# A Helical Minibinder on an Archaeal Ribonuclease

A tryptophan on a β-strand was the landmark of this site on a ribonuclease from an Altiarchaeales archaeon. Tyrosines and a phenylalanine lay nearby, flanked by helices bearing both nonpolar and acidic side chains. The binder was a 94-residue helical protein. Every structure and outcome here was computed, with effects on binding predicted from modelled interfaces rather than measured.

Target sequence: MGVDEVGRGCLAGSVFAAAVILPREEEHEEWISKITDSKKISAKKREYLADLIMKYSVWYVSYSSPSKIDKINILNATLETMREAVEAASLIQEPDVVLVDGNKLIPNLKYPQECIKSGDSAVKAIGAASIIAKVMRDAEMSAFHSIHPEYGWVKNKGYGTKEHRQAIMVHGVTELHRRSFKGVAEYV

Starting binder sequence: DEDEEEDAAFERALAEIFGDVADDEDAREARDAFRRIFREIREARRENPDDPASEIQLESLKDIFNSFFSRYIRAYARRNGLDPDDFPPARPIV

Predicted structure:
Amino acid sequence: MGVDEVGRGCLAGSVFAAAVILPREEEHEEWISKITDSKKISAKKREYLADLIMKYSVWYVSYSSPSKIDKINILNATLETMREAVEAASLIQEPDVVLVDGNKLIPNLKYPQECIKSGDSAVKAIGAASIIAKVMRDAEMSAFHSIHPEYGWVKNKGYGTKEHRQAIMVHGVTELHRRSFKGVAEYV
Amino acid sequence: DEDEEEDAAFERALAEIFGDVADDEDAREARDAFRRIFREIREARRENPDDPASEIQLESLKDIFNSFFSRYIRAYARRNGLDPDDFPPARPIV
Repeated sequence: MGVDEVGRGCLAGSVFAAAVILPREEEHEEWISKITDSKKISAKKREYLADLIMKYSVWYVSYSSPSKIDKINILNATLETMREAVEAASLIQEPDVVLVDGNKLIPNLKYPQECIKSGDSAVKAIGAASIIAKVMRDAEMSAFHSIHPEYGWVKNKGYGTKEHRQAIMVHGVTELHRRSFKGVAEYV
Repeated sequence: DEDEEEDAAFERALAEIFGDVADDEDAREARDAFRRIFREIREARRENPDDPASEIQLESLKDIFNSFFSRYIRAYARRNGLDPDDFPPARPIV
């Protein structure tokens, strides 16, 4: 089972996480071989791969809202979001081991787990989790862009680009902004 | 038909959440990806209705959409000078 999060460093939007158990590679090598870091592939390729991952794999996607991030901080929100995805996916199929991207173990898991440095590039299941989590998070940012187009979320995906930071200064803070974050808290 | 009602409710929610996105290719692609994923899960549930996998995975999608819809309604209310607390927090897709 591979686990990854998306959007930890953003000024706006939820943090998303996913857990994935890929099918047998022998039957699906054509598309599994293309799985890599979700940020290194085009949006069209991500959505193509996401469709195949979600059709053929065990998966669950979870999130923590900006208000929850502000209440319990980004580290705890990220770890809790990953735990929820693992626990829900485990109801479908119990993993022998949970492979987590990065350097922090998920608290209170009953399964063996291992942190994998750059795991989204090194482990196909972690890359798959990265892809489906990013598709869902990008969808959140696109949905809210239609109401708040002044922040450019459909393009910057809530990251602290120069344009996004300038928009916060000019137009203020929204309900999608992480009010406790540096670059946002100054304008709350 | 309950499945047809759910599909229609999903399409209405999708249209409200993404609005008119004709001007933005990335927003259209996100909407279309979400539509395809929902259809795949619904098809899998129809083919094997007792399989817990499709129910759990559909619950993931429903939770995400209900969260988007609740925050969308609150954002719309604030932008139009309405009290967001006068609106229901979320409406299930099911």

The binder's helix 3 ran from the target's Ile92, past Trp59 and Tyr63, to Ile147, while helix 2 faced the target's Glu47, Asp51 and Ala139. Each mutant was made from the running best, initially the starting design, and compared with it. All changes were in the binder, and residues are the binder's unless assigned to the target.

## Helix 2 and the ends of helix 3

The first mutant combined Ala27→Gly, Ala30→Arg and Ala53→Ser, and ranked far lower. Ala30 had rested on the target's Ala139 and Ala53 on its Ile92, while Ala27 only grazed the surface. No reliable binding mode emerged. Arginine may have been too large for its place, and glycine tends to destabilize helices.

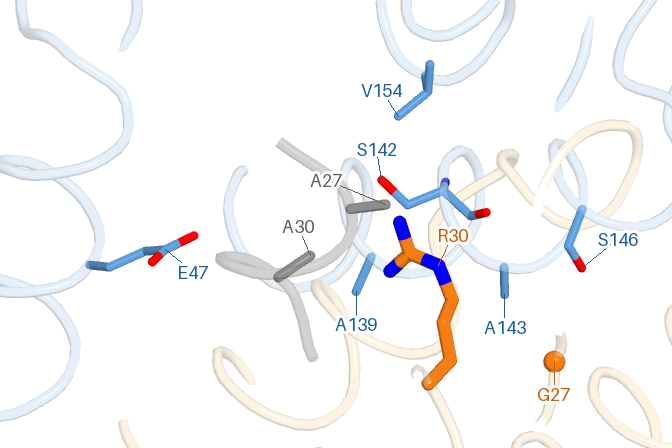
Ala30→Arg and Ala27→Gly overlaid on the earlier pose near target Ala139, Ser142 and Val154, with old side chains gray, new ones orange and target residues blue. Each close-up shows one of several predicted models, with close polar atoms joined by dashes; the text goes by what most predictions agree on, which may be fewer bonds.

Asp26→Gln, Tyr72→Phe and Ala75→Pro were together expected to help, and this mutant became the running best. Where aspartate had hardly reached the target, Gln26 lay against its Ser146 and Pro149. Phe72 kept the tyrosine's contacts with target Phe144 and Ile147 and added Ala143, so shedding the hydroxyl may have suited this nonpolar patch. Pro75, like the alanine, touched target Ile147. The binder also shifted, gaining a salt bridge from Arg39 to target Asp51 and losing one from Glu25 to target Lys44. No single change could claim the gain.

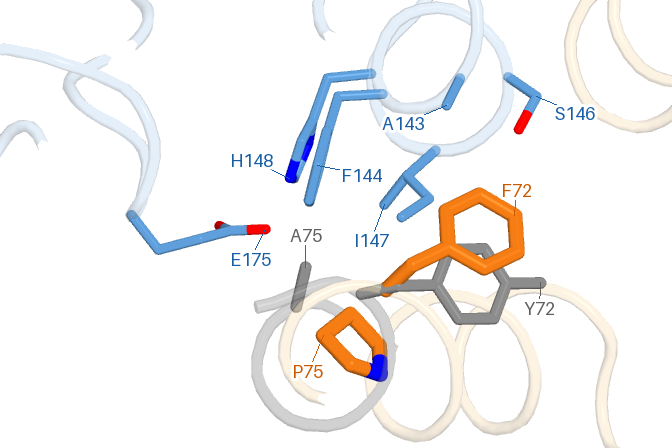
Tyr72→Phe and Ala75→Pro beside target Ala143, Phe144 and Ile147.

## Helix 3 and the target's strands

With Pro52→Arg, Gln57→Lys and Glu59→Arg, the design ranked lower. Arg52 gained a hydrogen bond to the backbone of target Leu91, and position 59 remained peripheral. Gln57 had hydrogen-bonded to the backbone of target Ser57 and Trp59, but lysine kept only the bond to Ser57. An amide can both donate and accept hydrogen bonds, which may suit a strand edge better than lysine, a donor only.

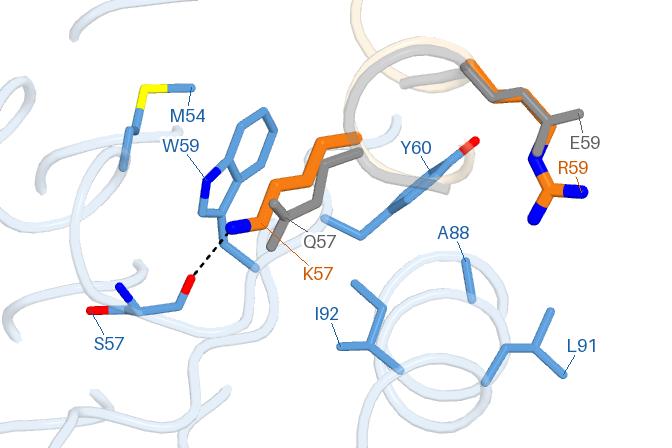
Gln57→Lys and Glu59→Arg near target Ser57, Trp59, Tyr60 and Ile92.

A mutant carrying Gln57→Ile, Leu61→Pro and Arg71→Asn ranked far lower, and could not be placed on the target with confidence. Isoleucine could not reproduce the glutamine's hydrogen bonds, and asparagine could not replace Arg71's salt bridge to target Glu140. Proline probably also distorted the helix where Leu61 had met target Trp59.

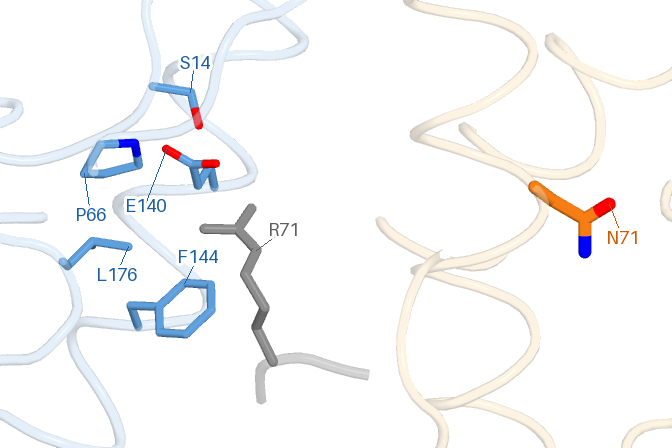
Arg71→Asn overlaid on the earlier pose near target Ser14, Glu140 and Phe144.

The combination of Glu40→Gln, Glu47→Tyr and Ser67→Arg was expected to hurt badly, and its binding mode was uncertain. Glu40 had sat near the like charge of target Asp51, and the binder's Glu47, in a loop, had touched target Lys55. Ser67 had hydrogen-bonded to target Tyr63. Crowding by arginine there may have outweighed any relief of repulsion.

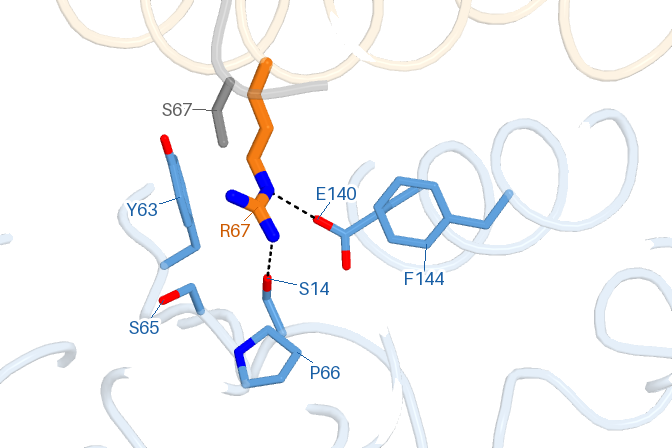
Ser67→Arg near target Tyr63, Ser65 and Pro66.

Glu47→Asp, Ile56→Phe and Arg79→Tyr gave a far lower rank and no dependable pose. Ile56 had nestled among the target's Tyr60, Ala88, Leu91 and Ile92, where a rigid ring might not fit. Arg79 had hydrogen-bonded to the backbone of target Ile147, a bond tyrosine might not preserve. The loop change merely shortened an acidic side chain.

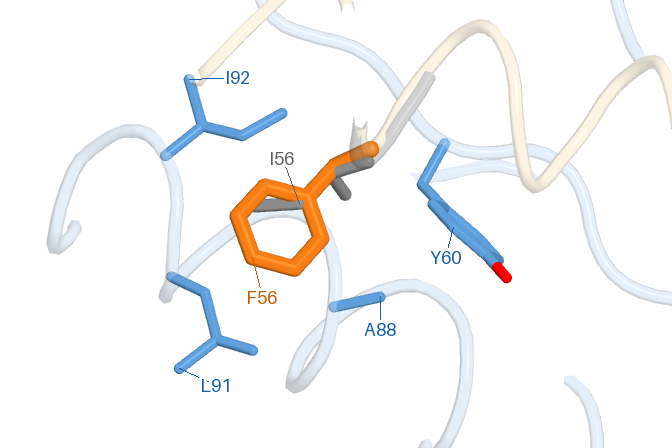
Ile56→Phe among target Tyr60, Ala88, Leu91 and Ile92.

Next came Ala30→Val, Gln57→Leu and Arg79→Leu, which ranked far lower and left the pose unresolved. Ala30, by now against target Ala143, gained bulk, while the leucines could not form the hydrogen bonds that Gln57 and Arg79 had made to the target's backbone. Nonpolar surface was apparently a poor substitute for these polar anchors.

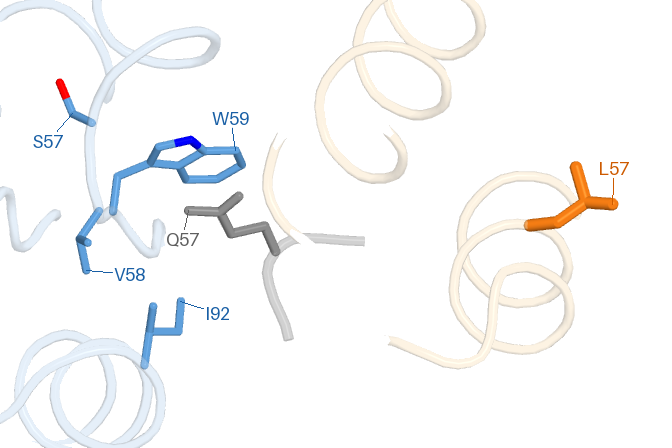
Gln57→Leu overlaid on the earlier pose near target Ser57, Trp59 and Ile92.

Asp63→Pro, Ile64→Val and Pro75→Ala were expected to hurt severely, with no convincing complex predicted. Ile64 had lain among the target's Phe16, Val61, Tyr63 and Met136, a space valine would fill less completely. Asp63 had made little contact, but proline in its place could kink the helix. Pro75 had touched target Ile147.

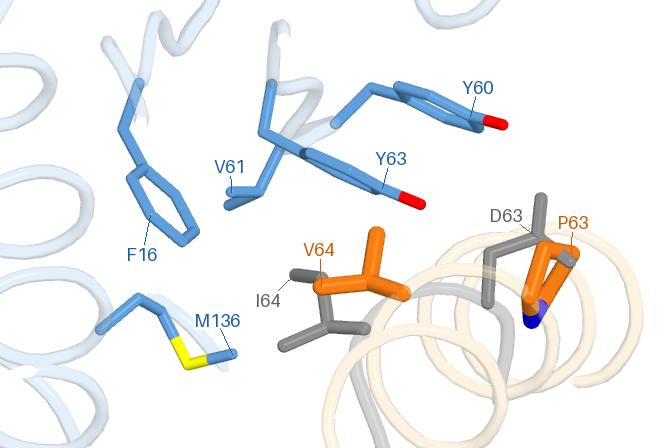
Ile64→Val and Asp63→Pro near target Phe16, Val61, Tyr63 and Met136.

The mutant with Ser60→Ile, Ser67→Ile and Phe72→Leu ranked far lower and lacked a trustworthy pose. Ser60 had hydrogen-bonded to the backbone of target Val61, and Ser67 to target Tyr63. Small polar residues let a helix lie close to a strand, and isoleucines could have pushed it away. The aromatic ring beside target Phe144 was removed as well.

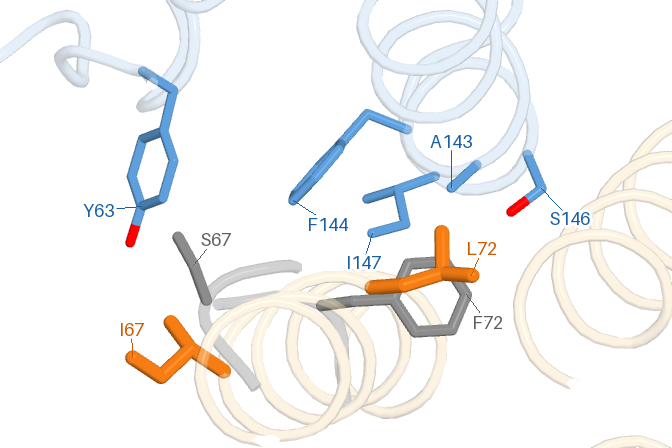
Phe72→Leu and Ser67→Ile overlaid on the earlier pose near target Tyr63, Phe144 and Ile147.

## The patch around target Phe144

Glu47→Asp, Glu59→Arg and Phe68→Leu ranked higher, making this mutant the running best. Phe68 had contacted the target's Phe16, Ala139 and Glu140. Leucine kept Glu140 and turned to Ala143 and Phe144, perhaps fitting the target helix more comfortably, while Arg71 and Phe72 lost touch with that Phe144. Asp47 made no lasting contact and Arg59 stayed peripheral. Elsewhere, Ile37 reached target Ala139 and Arg39 gained a salt bridge to target Glu47. Both Asp47 and Arg59 had appeared in lower-ranked mutants, a reminder that a group's outcome need not describe each member.

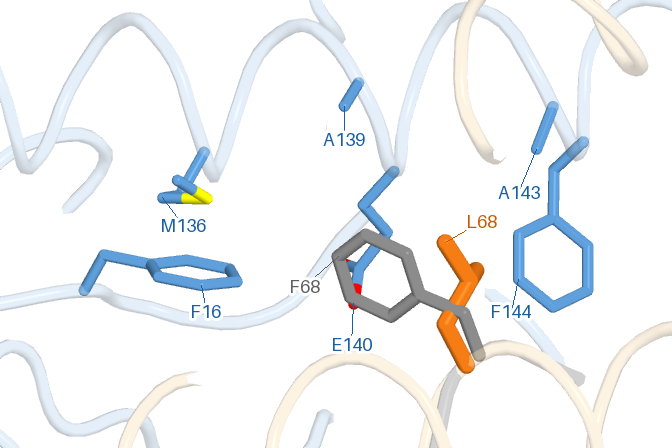
Phe68→Leu near target Phe16, Glu140, Ala143 and Phe144.

Pro52→Arg, Ser67→Gly and Pro75→Ala were expected to hurt. Arg52 only brushed target Leu91, and glycine gave up the serine's hydrogen bond to target Tyr63. Ala75 met the target's Phe144 and Glu175 instead of its Ile147, which Tyr76 also left. These losses plausibly outweighed a new salt bridge from Arg79 to target Glu150.

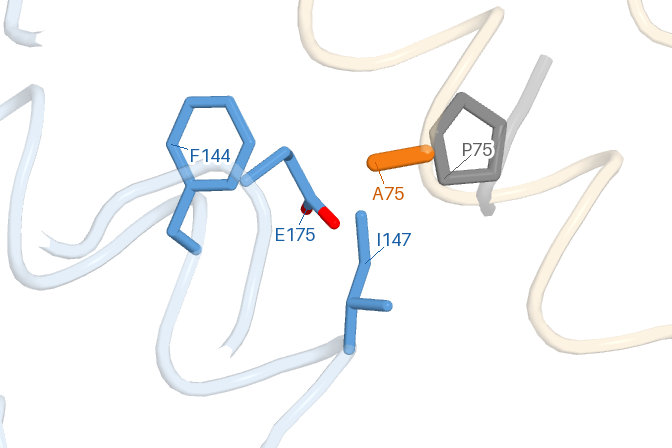
Pro75→Ala near target Phe144, Ile147 and Glu175.

Introducing Ser60→Thr, Leu61→Val and Leu68→Val ranked the design far lower, with its placement in doubt. The original residues had met the target's Tyr60, Trp59 and Phe144, respectively. Though conservative on paper, all the replacements branch at the β-carbon, crowding the backbone and favoring helices less. Valine also lacks leucine's reach.

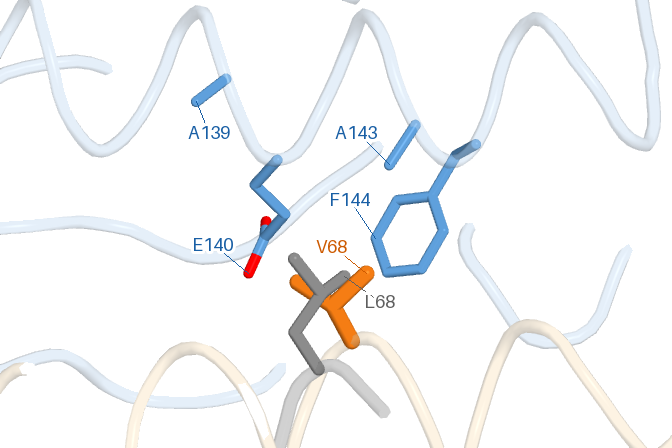
Leu68→Val near target Glu140, Ala143 and Phe144.

## The acidic edge and the neighboring core

Glu40→Arg, Ala53→Met and Arg59→Thr left the rank about the same, and were not carried forward. Arg40 replaced a like-charge pairing with salt bridges to target Glu47 and Asp51, but Arg36 lost its own bridge to that Asp51. Met53 lost the alanine's contact with target Ile92, and Thr59 stayed peripheral. Gains and losses may have cancelled, with the arginines competing for the same acids.

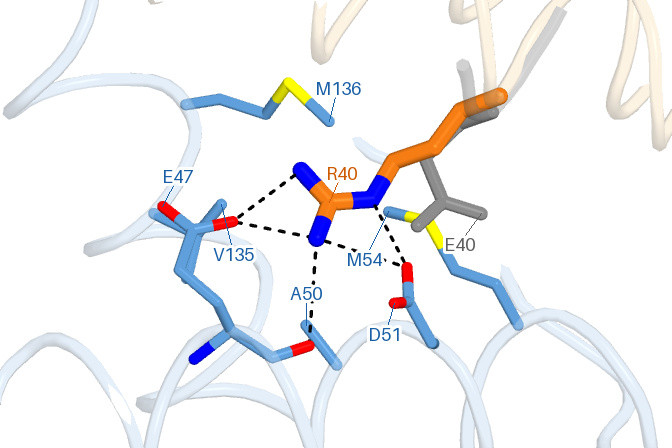
Glu40→Arg near target Glu47, Asp51 and Met54.

Ser60→Ile, Ile64→Tyr and Arg79→Trp were expected to hurt greatly, and no credible pose was found. Larger residues displaced the serine beside target Tyr60 and the isoleucine beside target Phe16, suggesting overcrowding against the strands. Tryptophan also removed the arginine that had bonded to the backbone of target Ile147.

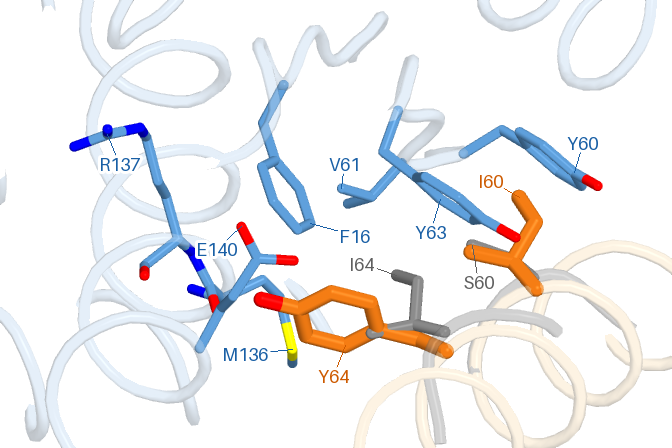
Ile64→Tyr and Ser60→Ile overlaid on the earlier pose near target Phe16, Tyr60, Val61 and Tyr63.

A far lower rank followed Ala30→Phe, Ile56→Asn and Leu61→Ile, again without a reliable complex. Asparagine put a polar amide where Ile56 had met target Leu91 and Ile92. Ala30 had only skimmed target Ala143, but there may have been no room for a ring. Leu61, against target Trp59, changed only in shape.

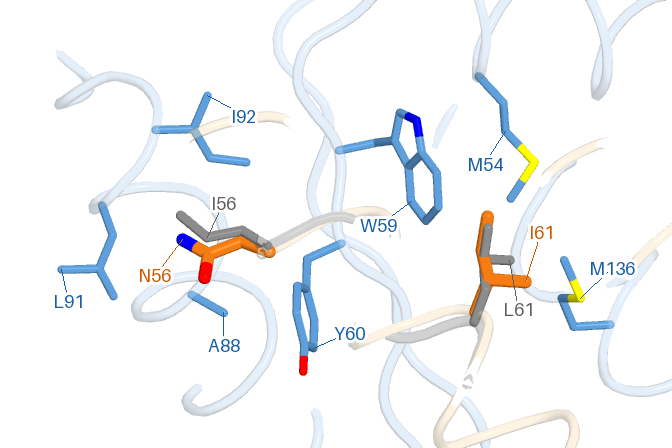
Ile56→Asn and Leu61→Ile near target Trp59, Tyr60, Leu91 and Ile92.

The mutant bearing Ala33→Tyr, Arg36→Tyr and Phe72→Leu ranked far lower. Tyr33 kept the alanine's contact with target Ala139 and added Val135, while Leu72 retained target Ala143 and Ile147 and added Phe144. Tyr36, however, lost the arginine's salt bridges to target Glu47 and Asp51, and Arg39 also let go of that Glu47. Weaker pairing with the acidic edge was a likely cost.

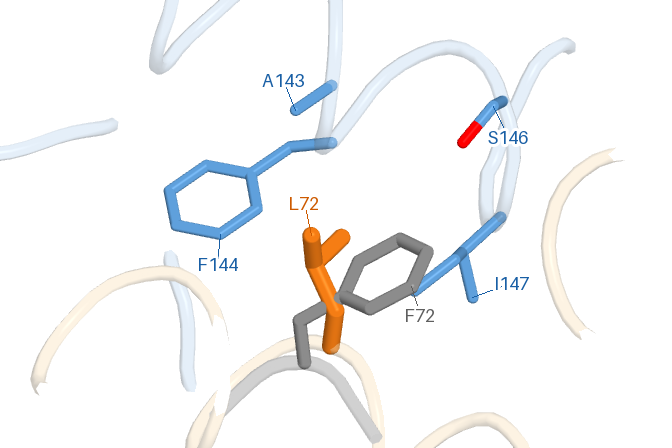
Phe72→Leu beside target Ala143, Phe144 and Ile147.

Together, Arg36→Thr, Leu61→Ile and Leu68→Met were expected to hurt. Ile61 kept target Trp59 and added Val61 and Met136. Thr36 still touched target Glu47 but could form no salt bridge, and Met68 kept target Glu140 while losing Ala143 and Phe144. Either loss could have accounted for the decline.

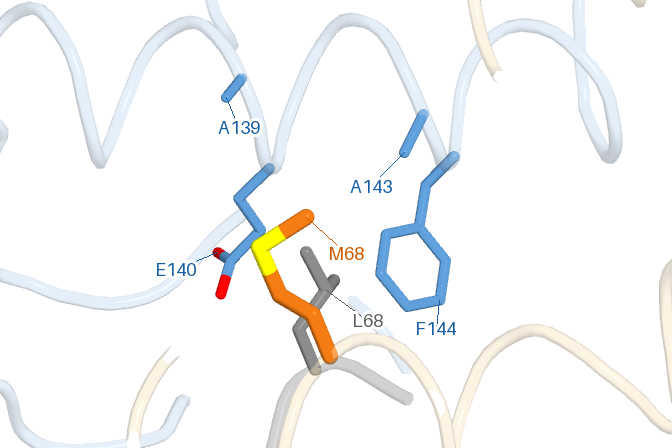
Leu68→Met near target Glu140, Ala143 and Phe144.

Ala30→Met, Ile64→Leu and Leu68→Phe ranked far lower. Met30 settled on target Ala143, and Leu64 kept all of isoleucine's partners. Phe68 returned to target Phe16 at the expense of Ala143 and Phe144, while Gln26, Ala33 and Arg36 each lost some packing. Added bulk may have displaced helix 2, though the contacts did not explain so large a fall.

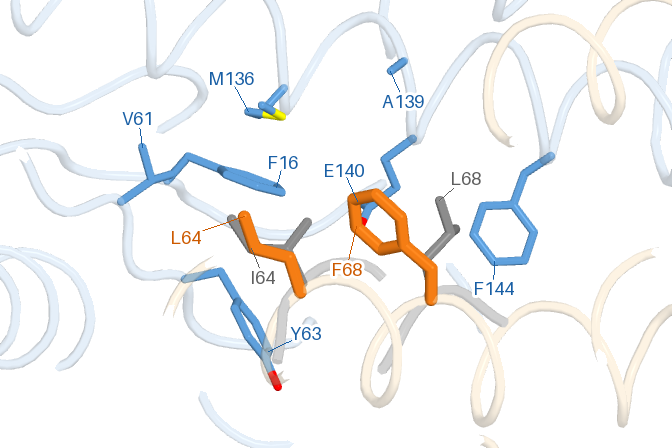
Ile64→Leu and Leu68→Phe near target Phe16, Tyr63, Met136 and Glu140.

## The whole interface

The best design overall carried Asp26→Gln, Glu47→Asp, Glu59→Arg, Phe68→Leu, Tyr72→Phe and Ala75→Pro. It ranked far higher than the start, with a confidently predicted interface.

Final binder sequence: DEDEEEDAAFERALAEIFGDVADDEQAREARDAFRRIFREIREARRDNPDDPASEIQLRSLKDIFNSLFSRFIRPYARRNGLDPDDFPPARPIV

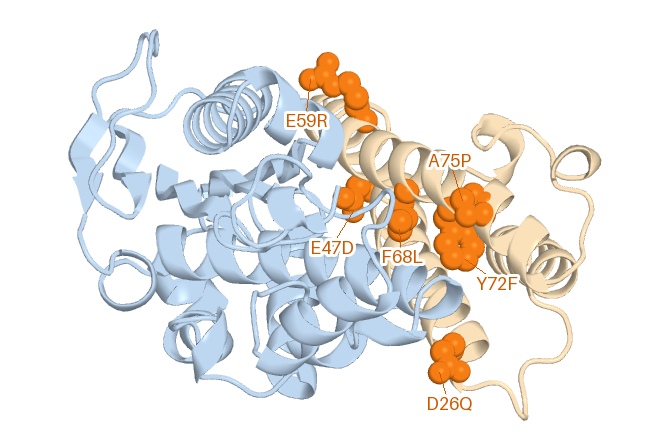
The final complex, with the target pale blue, the binder pale orange and side chains that differ from the start shown as orange spheres.

Because changes came in groups, the preferences at individual positions remained inferences. Along the target's strands, the predictions favored medium-sized nonpolar side chains: Ile56 by target Leu91 and Ile92, Leu61 on target Trp59, and Ile64 by target Phe16 and Met136. Between them they favored hydrogen-bonding residues, with Gln57 and Ser60 reaching the target's backbone and Ser67 its Tyr63.

Around the target's Ala143, Phe144 and Ile147, the favored combination was Leu68, Phe72 and Pro75, with Gln26 nearby. Arginines supplied the polar contacts at the edges: Arg36 and Arg39 with target Glu47 and Asp51, Arg71 with target Glu140, and Arg79 with the backbone of target Ile147. A further arginine at position 40 brought no evident gain in the mutant that carried it.

The predictions argued against enlarging Ala30, Ser60 or Ser67, putting aromatic rings at positions 56 or 64, placing proline in the middle of helix 3, and trading polar anchors for nonpolar bulk. They favored a closely fitted helix, with compact nonpolar residues in the core and hydrogen bonds and salt bridges kept around them.